# An antibody Fv against the acidic helix of a DUF4406 protein

## The covered surface

The binder covers one face of an α-helix in a DUF4406 domain-containing protein from Actinomycetes, together with a few neighbouring residues. On this surface, acidic side chains lie among small alanines and larger nonpolar groups. All structures and binding outcomes here come from computation, and none has been tested experimentally.

Target sequence: MSKRIYIALPHGYTRETSYAAEDALTLLGYEPANPADNGTNDRANLCMLTQCDGVLLMPGWETSPMSTIAVTVAKHLNIPVGTYDQWSALAATGGQR

Starting Fv: VH: QVQLQQSGADLVRPGASVKLSCTASGFTIRDFGMHWVKQRPEQGLEWIGRILALHGLIKYAPKFQDKATLTADTSSNTAYLQLSSLTSEDTAVYYCGRSKRLESWGQGTTLTVSS VL: DIVMTQSQKLMSTSVGDRVSITCKASQIVNNKLAWYQQKPGQSPKPLIYLASDRHTGVPDRFTGSGSGTDFTLTINNVQSDDLADYFCLQYSRATSTFGAGTKLELK

Folding the sequences together gives this model.
């Protein structure tokens, strides 16, 4: 089963820019979990995060209160957090496509 | 406002290659998946592939793996579809689109392959 | 690749009717499904994304429903302007696939 990766988006993202992150994760063999699909439903987004196997840090994620909360929760739950380059390197060596 | 302007209609001979263009305004193509779609007359839509220049990622539908080449020039904000070894089956309208849900479409380029 | 089946190639209807166009995926695509309208000589127009969300400017008489593998585009109170081809698209995978289309004609 592919790992499910939550996308920690920056403040001011557009839904369309979030799809570039989805494309990148999908081509690495991961299943994207995109909070843009839930809009401002913070409960749904936090629920989704706790069910993920990792977090992708988008550039500028620190500017988003919800992404900061998501990253804090992920770290507390020992859910791996990384940049695109880190997830790309893991996909190349870990057998995830 | 988001706009995708495609190159004009083209008439080419079998066996040749052609390079179709799609120039974006209102956004930077580097940051979005740029997709291409084929439609033959009286037929459905076929997804050709996508390029995400930000990470250098390209994916083709299996049918087009040996037919199509996607490139992007971020300095001119233009995506390209190159089609090789043209046959009559390549006669179609070709669309470019932005992002995986194709929320914005170009006007289409008609390609005619005829001797 | 995921095959998207629109079993109805042609549907005839009347102004004011309710029409349902179906699209079935060969594998689960969750809610990553879009619908497009295409009139002769025009580019496809986005109608629905995420299975049920209307694109900006799309009248609320167009509704999308379904999840997983079975999806429906419903047009309530059909207008003469709704004469077009309708396509579904799955965008859940690295490759996307369209359904073959359903042509809606009046009368």
């Amino acid at each position: 089963m592919s790992k499910r990766i939550y996308i920690a988006l920056p403040h001011g993202y557009t839904r369309e820019t979030s799809y570039a992150a989805e494309d990148a994760l999908t081509l690495l063999g991961y299943e994207p979990a995109n909070p843009a699909d839930n809009g401002t439903n913070d409960r749904a987004n936090l629920c989704m995060l706790t069910q993920c196997d990792g977090v992708l840090l988008m550039p500028g994620w620190e500017t988003s209160p919800m992404s900061t909360i998501a990253v804090t929760v992920a770290k507390h739950l020992n859910i791996p957090v990384g940049t695109y380059d880190q997830w790309s390197a893991l996909a190349a060596t870990g057998g995830q496509r | 406002q988001v706009q995708l302007q495609q190159s004009g209609a083209d008439l080419v001979r079998p066996g040749a290659s052609v390079k179709l263009s799609c120039t974006a305004s209102g956004f930077t193509i580097r940051d979005f998946g740029m997709h291409w779609v084929k439609q033959r007359p009286e037929q459905g839509l076929e997804w050709i592939g996508r390029i995400l220049a930000l990470h250098g990622l390209i994916k083709y539908a299996p049918k087009f793996q040996d037919k199509a080449t996607l490139t992007a020039d971020t300095s001119s904000n233009t995506a390209y579809l190159q089609l090789s070894s043209l046959t009559s089956e390549d006669t179609a309208v070709y669309y470019c689109g932005r992002s995986k849900r194709l929320e914005s479409w170009g006007q289409g380029t008609t390609l005619t392959v005829s001797s | 690749d995921i095959v998207m089946t629109q079993s109805q190639k042609l549907m005839s209807t009347s102004v004011g009717d309710r029409v349902s166009i179906t699209c079935k995926a060969s594998q689960i695509v969750n809610n990553k499904l879009a619908w497009y309208q295409q009139k002769p000589g025009q580019s496809p127009k986005p109608l629905i994304y995420l299975a049920s969300d209307r694109h900006t400017g799309v009248p609320d008489r167009f509704t999308g429903s379904g999840s997983g593998t079975d999806f429906t585009l419903t047009i309530n109170n059909v207008q003469s302007d709704d004469l077009a081809d309708y396509f579904c698209l799955q965008y859940s995978r690295a490759t996307s696939t369209f359904g073959a289309g359903t042509k809606l004609e009046l009368k």

Binder residues carry the prefix HC (heavy chain) or LC (light chain), and unprefixed residues belong to the target. Numbering runs sequentially along each chain. The helix extends from about Arg15 to Leu28, and the footprint also reaches Asp37 and Tyr84. Each variant is built on, and compared with, the best design so far, called the incumbent.

## The margins of the footprint

Together, LC His55Asp and LC Arg93Gly are expected to strengthen the complex with the target. The contacts do not explain the gain. LC position 55, in CDR2, has no stable contact before or after, and LC position 93, in CDR3, only grazes Thr26 as either arginine or glycine. Neither change can be credited alone, and both enter the incumbent.

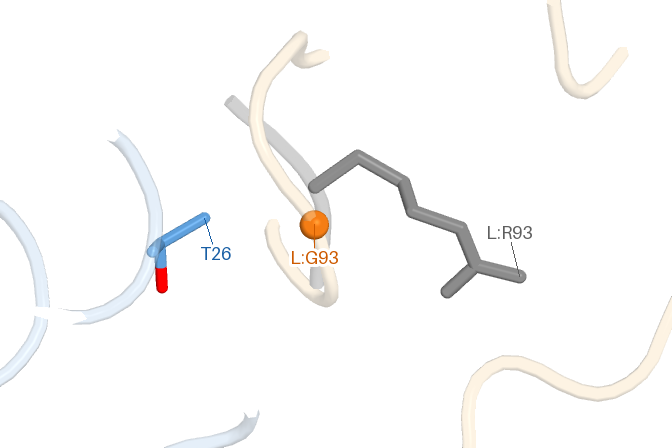
LC Arg93Gly beside Thr26, with the old side chain in gray, the new one in orange and target residues in blue, as in all the close-ups. Here and below, any dashes link polar atoms that lie close in one sampled model; some don't hold up in repeat predictions, and the text doesn't count them.

Relative to the incumbent, HC Phe32Pro is predicted to bind worse. The phenylalanine, in CDR1, rests against Glu16 and Thr17, whereas proline keeps only Glu16. HC Arg98 gains a salt bridge to Glu16 and HC His55 reaches Ala24, but these do not compensate. The aromatic ring probably covers the start of the helix better than proline, which also constrains the loop backbone. Phenylalanine stays.

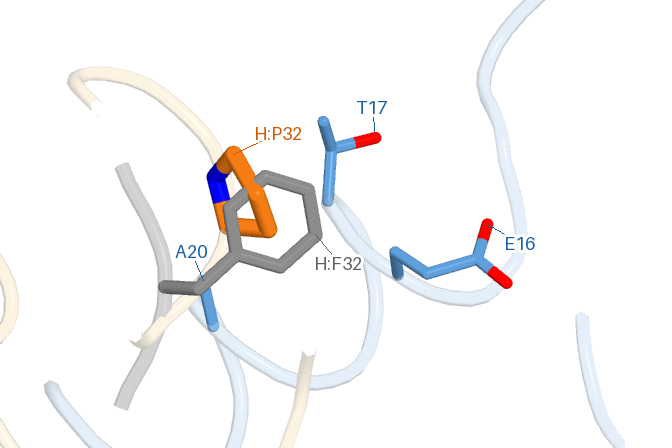
HC Phe32Pro with target residues Glu16, Thr17 and Ala20.

In the HC His55Asp variant, the binder's modelled hold on the target is far weaker. This CDR2 histidine lies against Tyr84, and aspartate all but loses that contact, although HC Lys100 gains some packing on Asp23. A short carboxylate is plausibly a poor substitute for a ring beside a tyrosine, particularly on an already acidic surface. The change is discarded.

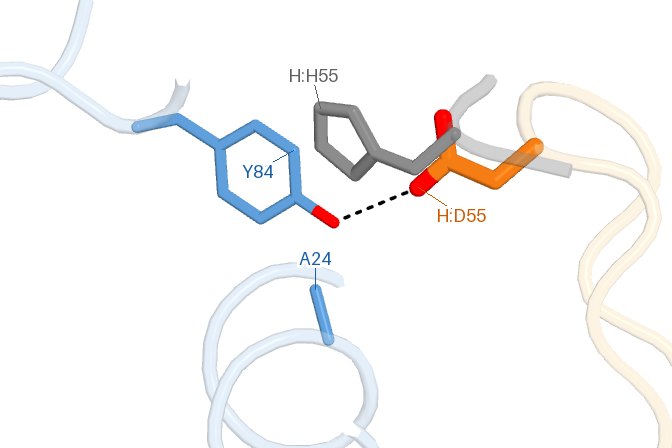
HC His55Asp with target residues Ala24 and Tyr84.

## The helix face and its flanks

The pairing of HC Gly33Lys and HC Leu57Ser severely compromises predicted affinity, leaving no reliable placement of the Fv on the target. In the incumbent, HC Gly33 just brushes Asp23, while HC Leu57 in CDR2 covers Ala24 and Leu27. Lysine may be too long for the space despite its complementary charge, and serine gives up nonpolar surface. Either could be responsible, and neither is kept.

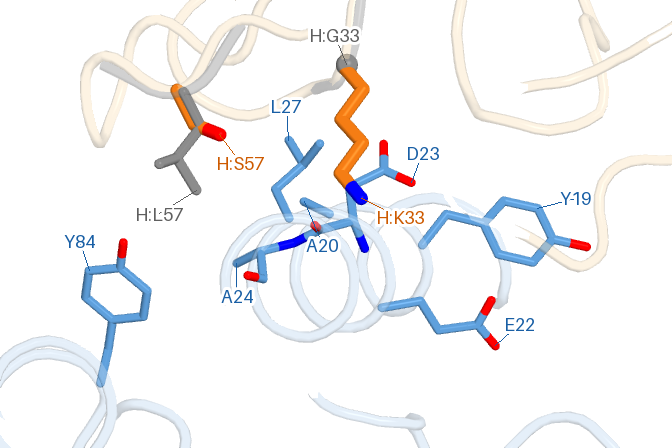
HC Leu57Ser and HC Gly33Lys laid onto the incumbent's pose, with target residues including Asp23, Ala24 and Leu27.

With HC Ile29Val, LC Leu50Phe and LC Asp53Thr introduced, computed affinity rises. Only LC position 50, in CDR2, makes steady contact: leucine meets Asp37, and phenylalanine reaches both Asp37 and Arg15. Meanwhile, HC Arg98 loses its packing on Glu16. An aromatic face suits an arginine neighbour and could account for the gain, but indirect effects of the other two changes cannot be excluded. All three are carried forward.

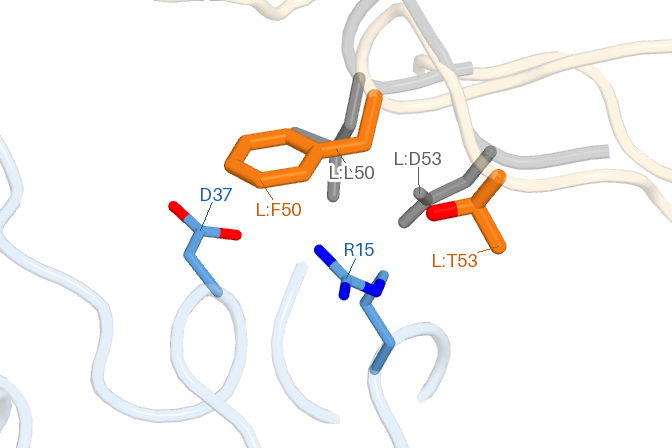
LC Leu50Phe and LC Asp53Thr with target residues Arg15 and Asp37.

Grafting HC Arg50Trp, HC His55Ile and LC Phe50Tyr onto the incumbent greatly loosens its predicted grip, and the binding mode becomes uncertain. HC Arg50 in CDR2 forms a salt bridge with Asp23, which tryptophan cannot supply. The variant also removes the ring beside Tyr84 and adds a hydroxyl to the one beside Arg15 and Asp37. The lost charge pair is a reasonable suspect, though its effect is not isolated. The incumbent stands.

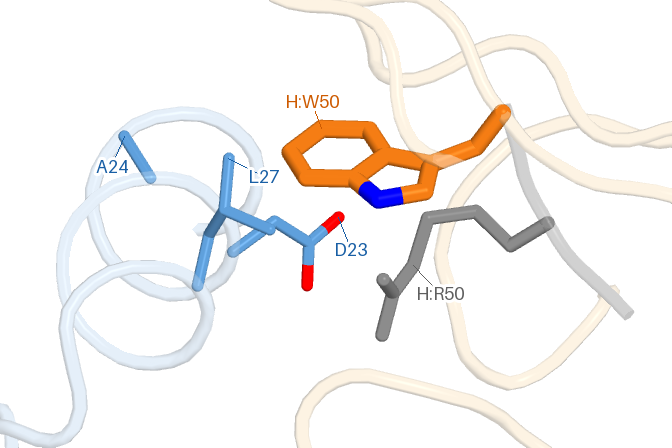
HC Arg50Trp with target residues Asp23, Ala24 and Leu27.

On its own, HC Leu57Phe is expected to weaken the complex substantially. Leucine touches both Ala24 and Leu27, but phenylalanine retains only Leu27 and the Fv shifts on the target. HC Phe32 loses Thr17, and HC Lys59 loses Leu27. Since both side chains are hydrophobic, the likely problem is shape: the larger, flat ring seems not to fit where the branched chain does. Leucine is retained.

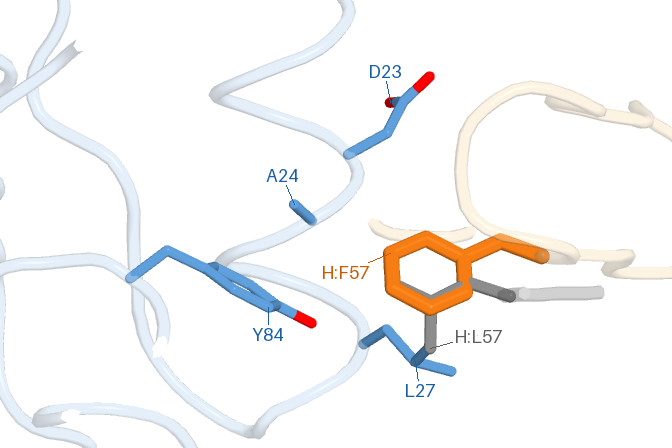
HC Leu57Phe with target residues Asp23, Ala24, Leu27 and Tyr84.

Compared with the incumbent, a variant carrying HC Gly33Val, HC Arg98Ser and HC Glu103His is predicted to bind far worse, with no dependable docking. In CDR3, HC Glu103 lies against Glu16 and HC Arg98 only skims it. Replacing a glutamate next to another looks electrostatically attractive, but the variant also removes a positive charge there and puts a branched side chain near Asp23. The effects cannot be separated, and all three changes are dropped.

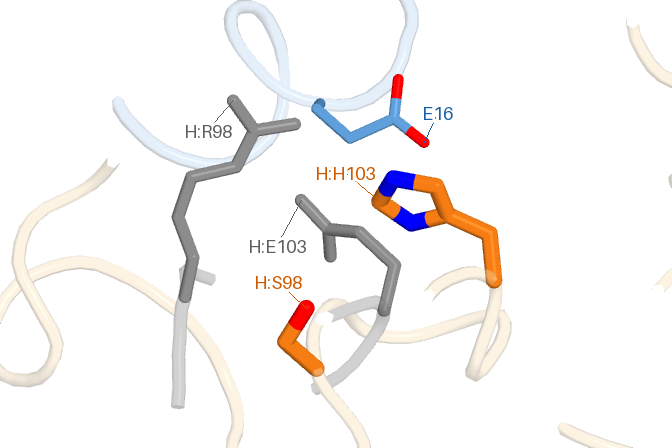
HC Glu103His and HC Arg98Ser with target residue Glu16.

In the variant combining HC Leu52Phe, HC Arg98Tyr and HC Ser99Gln, the computed hold on the target is much weaker, and the Fv has no well-defined position. The incumbent sets HC Leu52, in CDR2, against Ala20 and Ala24, and HC Ser99 against Tyr19, with HC Arg98 at the edge of Glu16. Bulkier groups may keep the loops from approaching the helix closely, although no single change can be blamed. None is adopted.

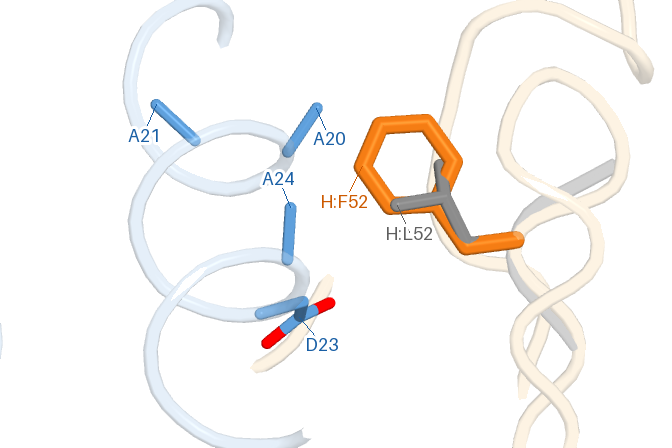
HC Leu52Phe laid onto the incumbent's pose, with target residues Ala20, Ala21, Asp23 and Ala24.

## Around Asp23 and Ala24

The HC Gly33Ser change leaves predicted affinity about the same. Where glycine hardly meets Asp23, serine donates a hydrogen bond to it, and HC Arg101 gains another to Tyr19. A small side chain thus fits here, but the new bonds may only repay the cost of taking polar groups out of water. The incumbent keeps its glycine.

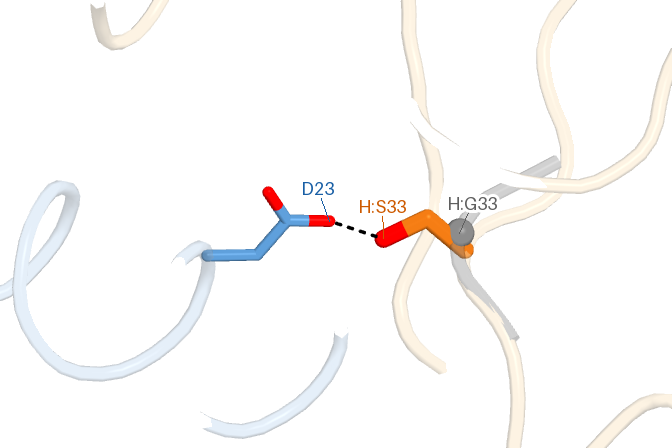
HC Gly33Ser with target residue Asp23.

With HC Gly33Ser, HC Leu57Val and LC Tyr91Phe introduced together, modelled affinity falls sharply and no credible complex emerges. Because the serine is tolerated alone, suspicion passes to the other changes or to their combination. LC Tyr91, in CDR3, has only marginal contact with Tyr19, while valine may be too short to span Ala24 and Leu27. Along with the serine and phenylalanine variants at HC position 57, this suggests a close fit for leucine. The set is rejected.

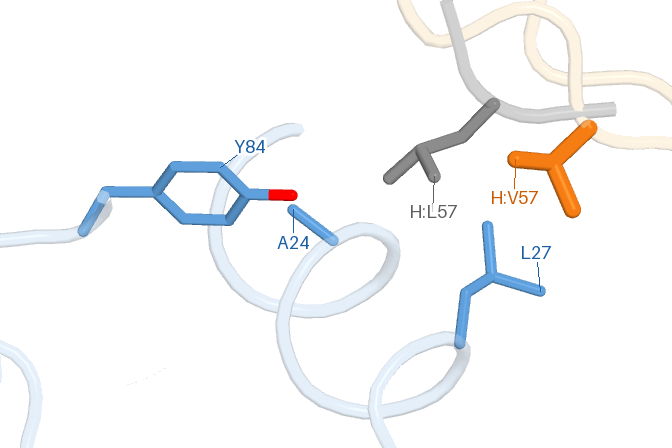
HC Leu57Val with target residues Ala24, Leu27 and Tyr84.

Adding HC Leu52Val and HC His55Arg to the incumbent loosens its predicted grip markedly, and the orientation of the Fv is unresolved. Valine shortens the side chain covering Ala20 and Ala24, and arginine replaces the compact ring beside Tyr84 with a long, flexible cation. Either could unseat HC CDR2, so the incumbent is unchanged.

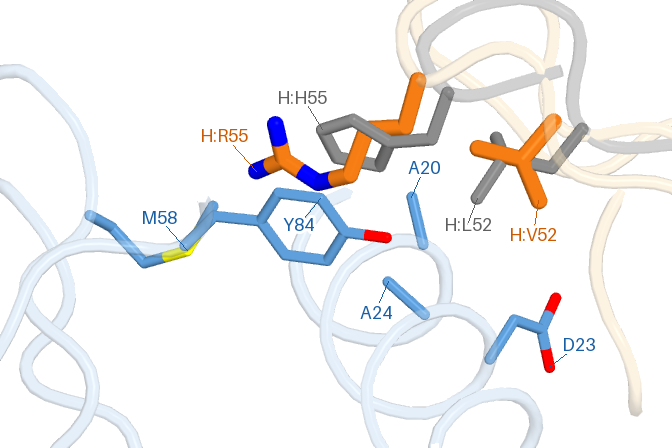
HC Leu52Val and HC His55Arg with target residues Ala20, Asp23, Ala24, Met58 and Tyr84.

In combination, HC Leu52Met, HC His55Trp and LC Phe50Asn are expected to weaken the complex greatly, and its geometry cannot be assigned with confidence. Methionine keeps nonpolar character over the alanines and tryptophan keeps a ring near Tyr84, but both differ in shape from the originals. Asparagine removes the aromatic face beside Arg15 and Asp37. The cause remains ambiguous, and none of these changes survives.

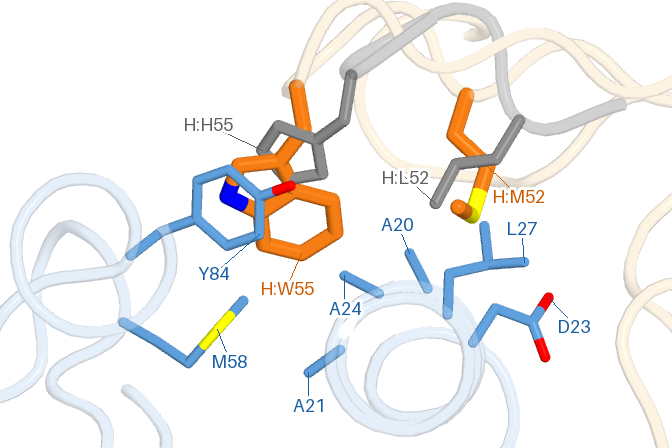
HC Leu52Met and HC His55Trp with target residues including Ala20, Ala24, Leu27 and Tyr84.

## The HC CDR3 loop

Relative to the incumbent, HC Lys100Ile is predicted to bind better. Lysine lies against Tyr19 and forms salt bridges with Glu22 and Asp23. Isoleucine gives these up, instead packing against Asp23 and Thr26 and making a backbone hydrogen bond to Asp23.

The surroundings also adjust. HC His35 gains a hydrogen bond to Asp23, and HC Arg50 gains one to Thr26 while losing its packing on Asp23. HC Phe32 trades Glu16 for Ala20, which HC Leu52 releases. The compact side chain may let the loop settle more closely on the helix, outweighing salt bridges that compete with water. This variant becomes the incumbent.

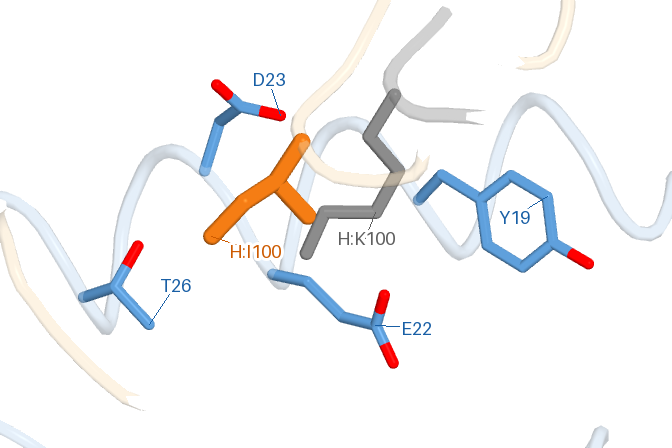
HC Lys100Ile with target residues Tyr19, Glu22, Asp23 and Thr26.

In the variant with HC Ser99Tyr and LC Ala94Thr, the predicted hold on the target is far weaker. Tyrosine keeps the serine's contact with Tyr19, packs against Glu16 and hydrogen-bonds to its backbone. Threonine, in LC CDR3, adds only glancing contacts with Leu27 and Gly29 to the one with Thr26. HC Phe32 swaps Thr17 for Glu16, and HC Arg98 pairs with Glu16, but the hydrogen bonds from HC His35 to Asp23 and HC Arg50 to Thr26 disappear. The added bulk may favor the start of the helix at the expense of its centre. Neither change is tested alone, and neither is kept.

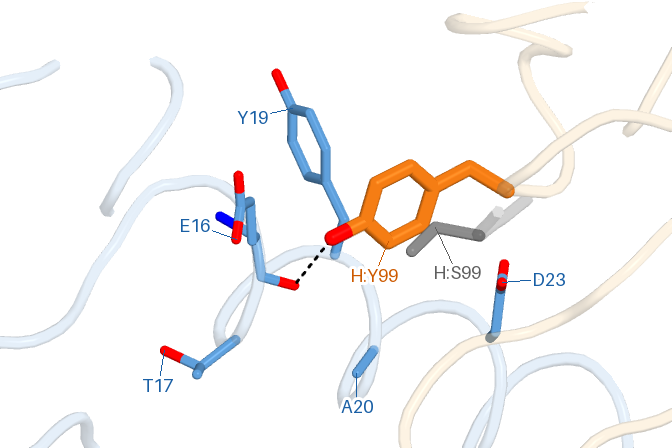
HC Ser99Tyr with target residues Glu16, Thr17, Tyr19, Ala20 and Asp23.

## The resulting interface

The best design overall carries HC Ile29Val, HC Lys100Ile, LC Leu50Phe, LC Asp53Thr, LC His55Asp and LC Arg93Gly. It is predicted to bind far better than the starting Fv, and its interface is modelled with confidence.

Final Fv: VH: QVQLQQSGADLVRPGASVKLSCTASGFTVRDFGMHWVKQRPEQGLEWIGRILALHGLIKYAPKFQDKATLTADTSSNTAYLQLSSLTSEDTAVYYCGRSIRLESWGQGTTLTVSS VL: DIVMTQSQKLMSTSVGDRVSITCKASQIVNNKLAWYQQKPGQSPKPLIYFASTRDTGVPDRFTGSGSGTDFTLTINNVQSDDLADYFCLQYSGATSTFGAGTKLELK

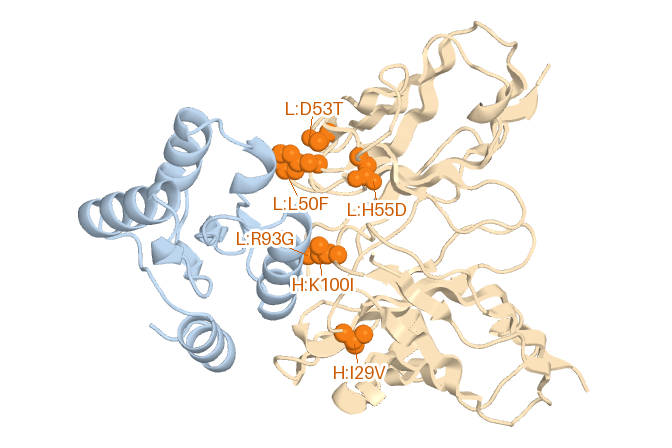
The whole final complex, with the target in pale blue, the binder in pale orange and side chains that differ from the start as orange spheres.

The predictions favor a binder organized around Asp23. In the final model, this residue takes a salt bridge from HC Arg50 and hydrogen bonds from HC His35 and the backbone of HC Ile100. A branched nonpolar side chain is preferred to lysine at HC position 100, while HC Arg101 supplies the charge for Glu22 and Asp37. Glycine or serine suits HC position 33, and HC Ser99 offers a small side chain beside Tyr19.

The nonpolar surface appears to need closely matched shapes: HC Phe32 over Thr17 and Ala20, HC Leu52 over Ala24 and Leu27, HC Leu57 over Leu27 and Leu28, and HC His55 against Tyr84. On the flank, LC Phe50 now packs on Asp37 alone, while Arg15 meets LC Tyr49, hydrogen-bonds to LC Thr56 and forms a salt bridge with the introduced LC Asp55.

The changes most clearly to avoid, each tested alone, are proline at HC position 32, aspartate at HC position 55 and phenylalanine at HC position 57. Replacing HC Arg50 or HC Leu52, or putting large residues at HC positions 33 and 99, is disfavored only in combined variants. Across this acidic helix, the predictions favor close fit and an intact network around Asp23 over simply adding polar contacts.